Interviewer: The target is bacterial phosphoheptose isomerase. What is the site like?

Designer: It spans a helix and neighbouring loops and strands, mixing hydrophobic and charged side chains. Every structure and binding effect here is computed, not measured.

Interviewer: The target sequence is: MDKFYQLYLHDTAQLLEAVSATTKNFDNLELSEAFQSTFLLFNECRQRGNKIFYIGNGGSSTIASHIATDAWKCAGLKAQTFNDAAGLTCIGNDDGFEHVFAAPLRILGNPGDILVAISSSGASPDILKAVEVAQEKKIAVITYSGFDEKNPLRLMGVINFYVPSRRYGHVEIAHLALCHAILDRFALEQ

The starting minibinder is: SDAEELEEEIRRLERRITFLEVLVELMRDPAVRARLYEKIRELKEELAEVIRAVRRANRHGGGRRR

Co-folded model of the target and the binder:
Amino acid sequence: MDKFYQLYLHDTAQLLEAVSATTKNFDNLELSEAFQSTFLLFNECRQRGNKIFYIGNGGSSTIASHIATDAWKCAGLKAQTFNDAAGLTCIGNDDGFEHVFAAPLRILGNPGDILVAISSSGASPDILKAVEVAQEKKIAVITYSGFDEKNPLRLMGVINFYVPSRRYGHVEIAHLALCHAILDRFALEQ
Amino acid sequence: SDAEELEEEIRRLERRITFLEVLVELMRDPAVRARLYEKIRELKEELAEVIRAVRRANRHGGGRRR
Repeated sequence: MDKFYQLYLHDTAQLLEAVSATTKNFDNLELSEAFQSTFLLFNECRQRGNKIFYIGNGGSSTIASHIATDAWKCAGLKAQTFNDAAGLTCIGNDDGFEHVFAAPLRILGNPGDILVAISSSGASPDILKAVEVAQEKKIAVITYSGFDEKNPLRLMGVINFYVPSRRYGHVEIAHLALCHAILDRFALEQ
Repeated sequence: SDAEELEEEIRRLERRITFLEVLVELMRDPAVRARLYEKIRELKEELAEVIRAVRRANRHGGGRRR
């Protein structure tokens, strides 16, 4: 194996072990408790018939679509994204791209729903605006971020997962793994 | 030091209790709420015990116990 690929795979594995979680007060939260609390929130949401919305840009939009599909198909969660191209282009053109997730959430979101916000930088305006809408509507927010340790998204969720890397590939792989682990826990409970 | 380690444990317990109090407010299921309140009660009892241990360590100067 090329030394580059060997180091890359090793670094990815080490990164998965270096993930941390914090509360909205930026207090450290044991990772196992963060996972368990997320599971409890998702299960409560399912039992109430509420929705889970996944948002993200670029590679994080593919994570959002992948996980939302698996959430309803495999875990019985009422999950969706706002990734339809008609919505993205209409809102982006008419209102500004920073509103592409906030605008549909304002209409479709209800108290008791959950917003899962996935952003490698934790600073993308469209993600932050959607989280602000969720907070106004009493929608619980769970975040996944990376890059800058002090990114604004880390202060906005009831549970905030942080991946300590500035490489998109590492962060995206880790975010997918973290999201997937929660869904796989539901399969174990079935 | 022992006292310093116990004071860090106090802060850890306080943060965890605060988080669980936020979490319970997001739940409607009475059984889930009851389980979370029971956990909060257990942590508050543990916190009280650690606080007493800090007070004892401070009075005795941190000597070794038998």

Each step alters the incumbent, the best binder so far. Were it to carry T18N, how would it fare?

Designer: Likely on par, so the incumbent stays. In the binder's first helix, T18 only grazes target N25, and asparagine makes no lasting contact. The position seems peripheral.

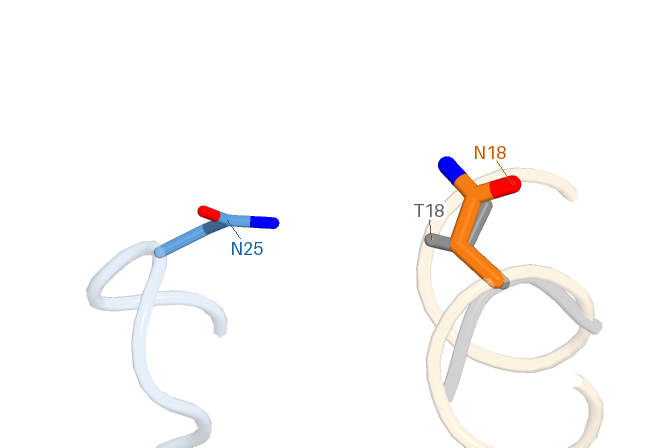
T18N beside target N25, with the old side chain gray, the new one orange and target residues blue. The close-ups each come from a single predicted structure, whose polar contacts are dashed; the discussion ignores those that don't recur across predictions.

Interviewer: Does M27R impair binding?

Designer: Yes, severely, by prediction. M27, in the loop after that helix, rests against target L40, L41 and E44. The arginine variant finds no reliable placement, perhaps because a charge suits those leucines poorly.

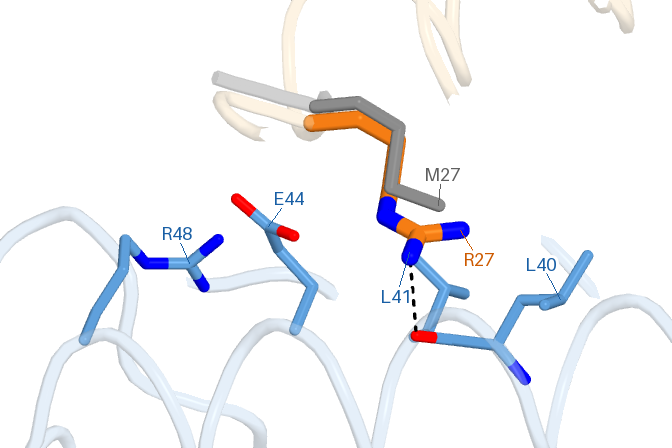
M27R with target L40, L41, E44 and R48.

Interviewer: If L20Y were adopted, would it be worth keeping?

Designer: No, predicted binding declines. L20, in the first helix, brushes target E33. Tyrosine hydrogen-bonds to it, but binder F19 loses its own E33 contact, so the new bond may cost neighbouring packing.

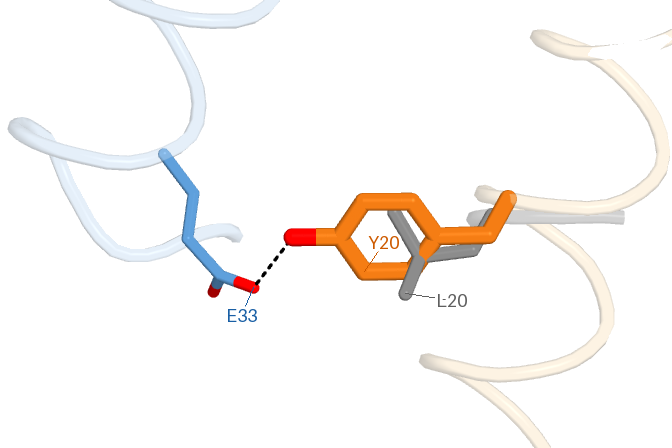
L20Y with target E33.

Interviewer: Does R15M+L20F+L23E+R28W favour binding or disfavour it?

Designer: It strongly disfavours it in the model, leaving no dependable arrangement. In the incumbent, binder R15 meets target D27, L23 lies against target S37 and L41, and loop residue R28 touches target R48. A charge beside L41 is a suspect, but no substitution is isolated.

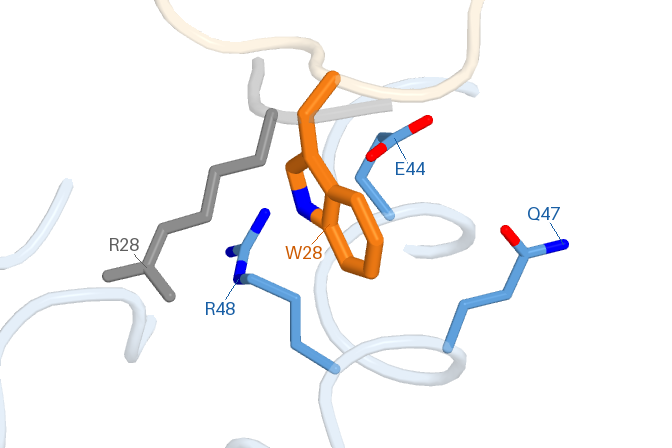
R28W with target E44, Q47 and R48.

Interviewer: I'm thinking about R15A. Worth it?

Designer: Probably, yes. A gain is predicted, and this becomes the incumbent. Alanine at this first-helix position touches target D27 as arginine did, so the long, charged side chain seems dispensable. The contacts don't explain the gain.

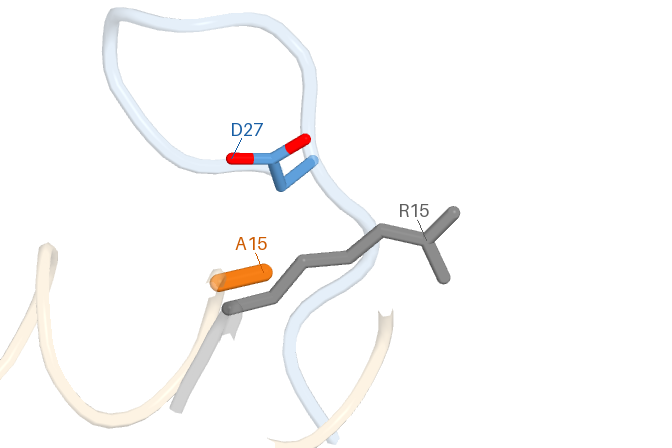
R15A with target D27.

Interviewer: Explain whether F19H gains or loses affinity.

Designer: It loses a great deal of predicted affinity. Binder F19 nestles among target T23, L29, S37 and I159, and the histidine variant has no convincing docking. In these surroundings, a smaller, more polar ring may give up too much hydrophobic contact.

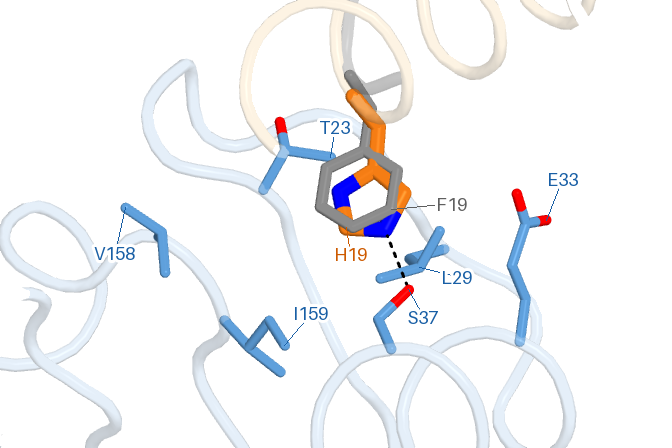
F19H with target T23, L29, E33, S37, V158 and I159.

Interviewer: How would the binder fare with F19Y+L26Y+R28S+D29E?

Designer: Likely worse than the incumbent. Y19 hydrogen-bonds to target S37 and meets E33, but leaves I159. Y26 adds target A140 to leucine's contacts with L41 and V158. In the binder's loop, S28 and E29 gain hydrogen bonds to target E44, while contact with R48 goes. Binder R16 also stops resting against target E33. Extra hydrogen bonds evidently guarantee nothing, though the culprit is unclear.

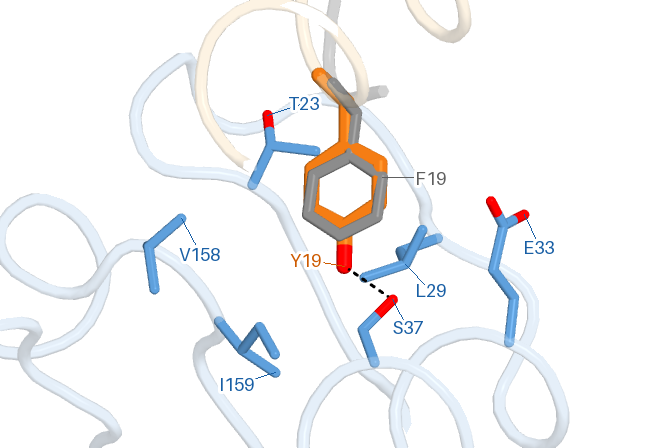
F19Y with target T23, L29, E33, S37, V158 and I159.

Interviewer: Does A15M+R16Y+R28L+D29Q impair binding?

Designer: Yes, a steep fall is predicted, with no trustworthy complex. Tyrosine cannot keep binder R16's salt bridge to target E33, which may matter. Binder R28 hydrogen-bonds to target E44 through its backbone, which leucine could in principle preserve. The blame can't be apportioned.

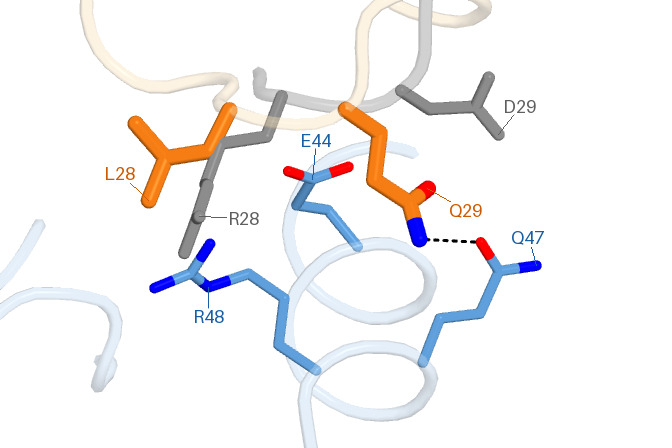
R28L and D29Q with target E44, Q47 and R48.

Interviewer: Would F19H+V22D+L26W+M27L be worth keeping?

Designer: Yes, predicted binding improves, making this the incumbent. Binder V22 only skimmed target V158, whereas D22 forms a salt bridge with target K24. W26 keeps target L41 and V158 and spreads its broad ring over K138, I139 and A140. L27 retains target L41 and E44 but releases L40. H19 lies against target T23, L29 and E33 and hydrogen-bonds to S37, giving up I159.

Histidine alone was very damaging, so its effect appears to depend on its neighbours. The added contacts may compensate, but no single substitution earns the credit.

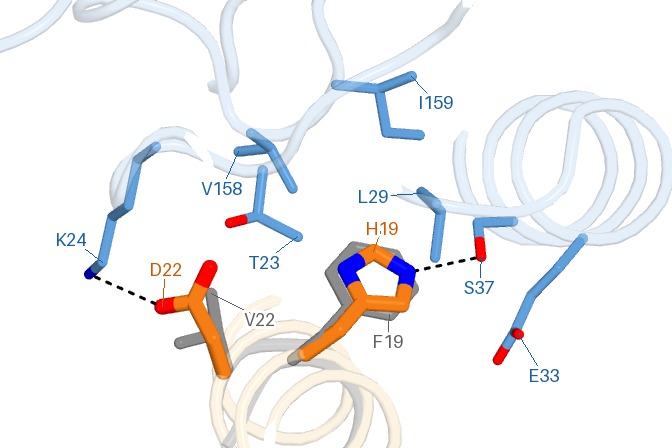
F19H and V22D with target T23, K24, L29, E33, S37, V158 and I159.

Interviewer: Does L23T favour binding or disfavour it?

Designer: The prediction disfavours it. Leucine in the first helix sits snugly against target S37 and L41, which the shorter, more polar threonine scarcely reaches. Binder H19 picks up target I159, and binder L36 target L40, apparently without making up the loss.

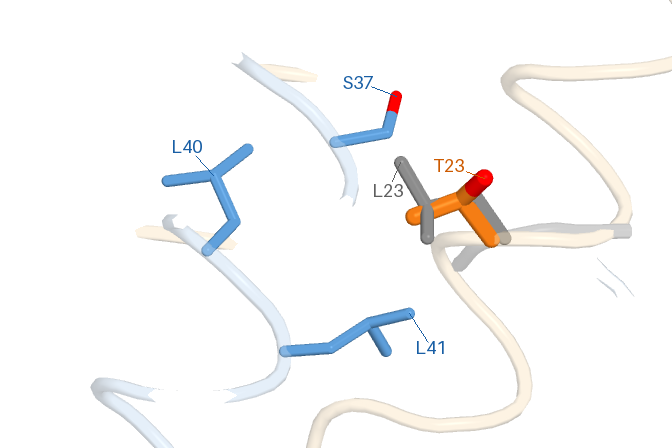
L23T with target S37, L40 and L41.

Interviewer: What about L23Q+L27P+R28K+D29Y? Worth it?

Designer: Probably not; binding is predicted to drop sharply, with no credible fit. Both replaced leucines touched target L41, and the backbone at binder R28 and D29 hydrogen-bonded to target E44. Glutamine is more polar and proline could distort the loop, but either explanation is an inference.

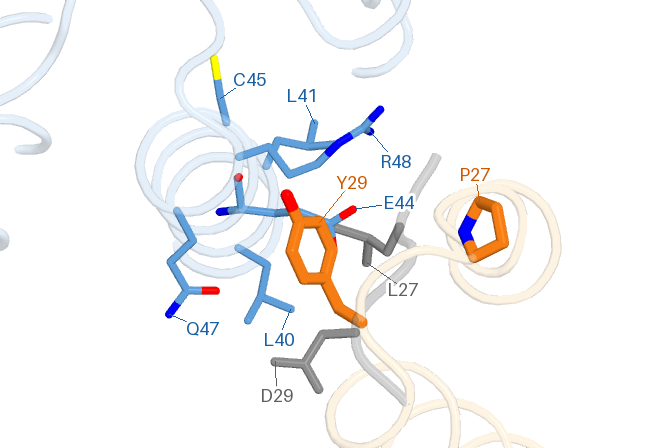
D29Y and L27P, laid onto the earlier design's pose, with target L40, L41, E44, C45, Q47 and R48.

Interviewer: Does W26L+Y37R+V50A+R56K gain or lose affinity?

Designer: It loses affinity in the model. Leucine keeps target A140 and V158 but lacks tryptophan's contacts with L41, K138 and I139. The other substitutions, in the binder's second helix, make no sustained target contact before or after. That points to W26L, although they could affect the fold.

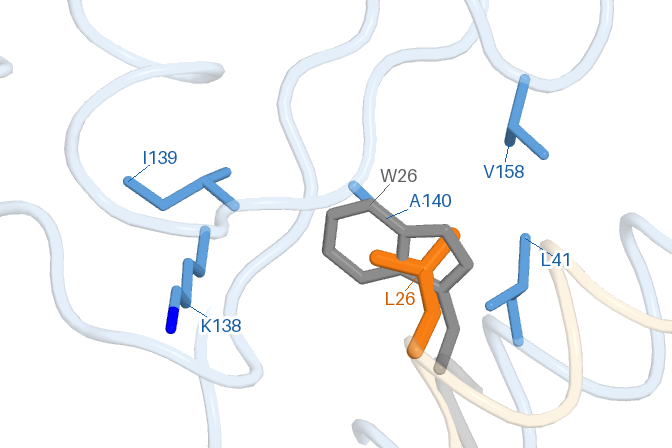
W26L with target L41, K138, I139, A140 and V158.

Interviewer: Were the binder to carry A15G+L23M+W26L+V32I, how would it compare?

Designer: Likely worse. Glycine weakens the contact with target D27, and L26 sheds the same contacts as before. M23 adds target L40 to S37 and L41, while I32, like valine, just brushes L40. Losing tryptophan is again a plausible cause, and glycine may loosen the helix.

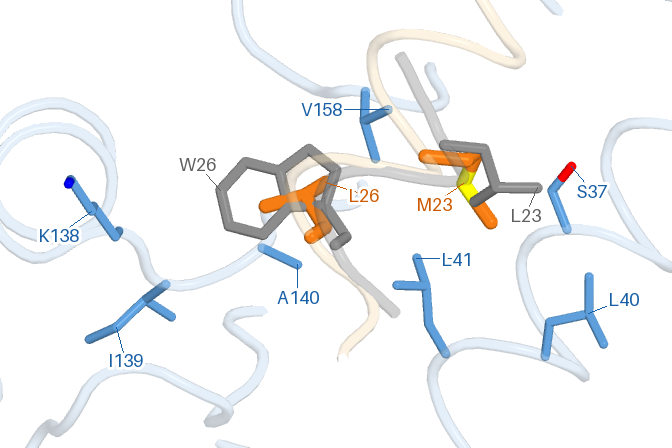
W26L and L23M with target S37, L40, L41, K138, I139, A140 and V158.

Interviewer: Does H19W impair binding?

Designer: Yes, heavily, in the prediction. Tryptophan reaches target V158 and I159 and hydrogen-bonds to E33 instead of S37. However, binder D22 no longer nestles against target K24, and binder W26 loses target L41. The bulkier ring may push its helix neighbours out of position.

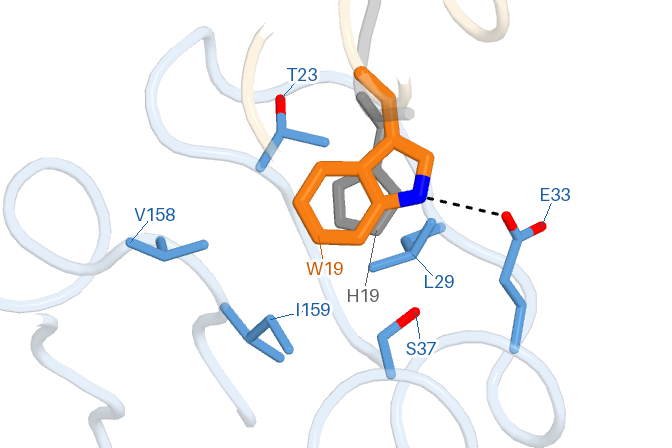
H19W with target T23, L29, E33, S37, V158 and I159.

Interviewer: If R16E+L23V+L27D+L36Q were adopted, would it be worth keeping?

Designer: No, predicted binding collapses, and no placement is reliable. In the incumbent's arrangement, E16 would face target E33, turning a salt bridge into repulsion, and D27 of the binder would put a negative charge by target L41 and E44. Valine shortens binder position 23, while binder L36 had only glancing contact with target L40. Their effects can't be separated.

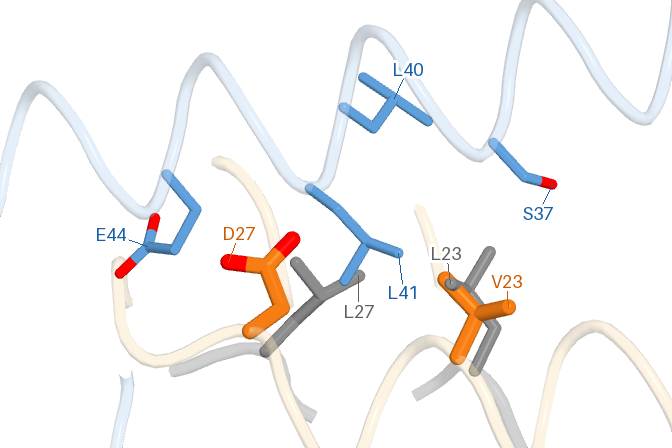
L27D and L23V with target S37, L40, L41 and E44.

Interviewer: Which design comes out best overall?

Designer: The one carrying R15A+F19H+V22D+L26W+M27L, predicted to bind far better than the start, with a confidently modelled interface. Its sequence is: SDAEELEEEIRRLEARITHLEDLVEWLRDPAVRARLYEKIRELKEELAEVIRAVRRANRHGGGRRR

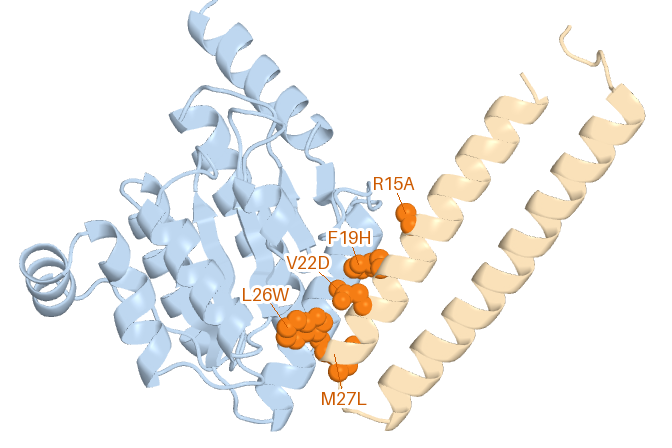
The final complex, with the target pale blue, the binder pale orange and side chains that differ from the start as orange spheres.

Interviewer: What does this target want from a binder?

Designer: The predictions favour hydrophobic side chains around target L41: leucines at binder positions 23 and 27, and tryptophan at 26, extending across target K138 to A140 and V158. Complementary charges flank them, with binder R16 facing target E33 and binder D22 facing target K24. The backbone at binder 28 and 29 hydrogen-bonds to target E44, and alanine beats arginine at binder 15.

Binder position 19 takes a modest ring: phenylalanine in the original setting, or histidine alongside D22, W26 and L27. The predictions argue against tryptophan there, tyrosine at 20, short or polar side chains at 23, charge at 27, and any new hydrogen bond that comes at the expense of neighbouring packing.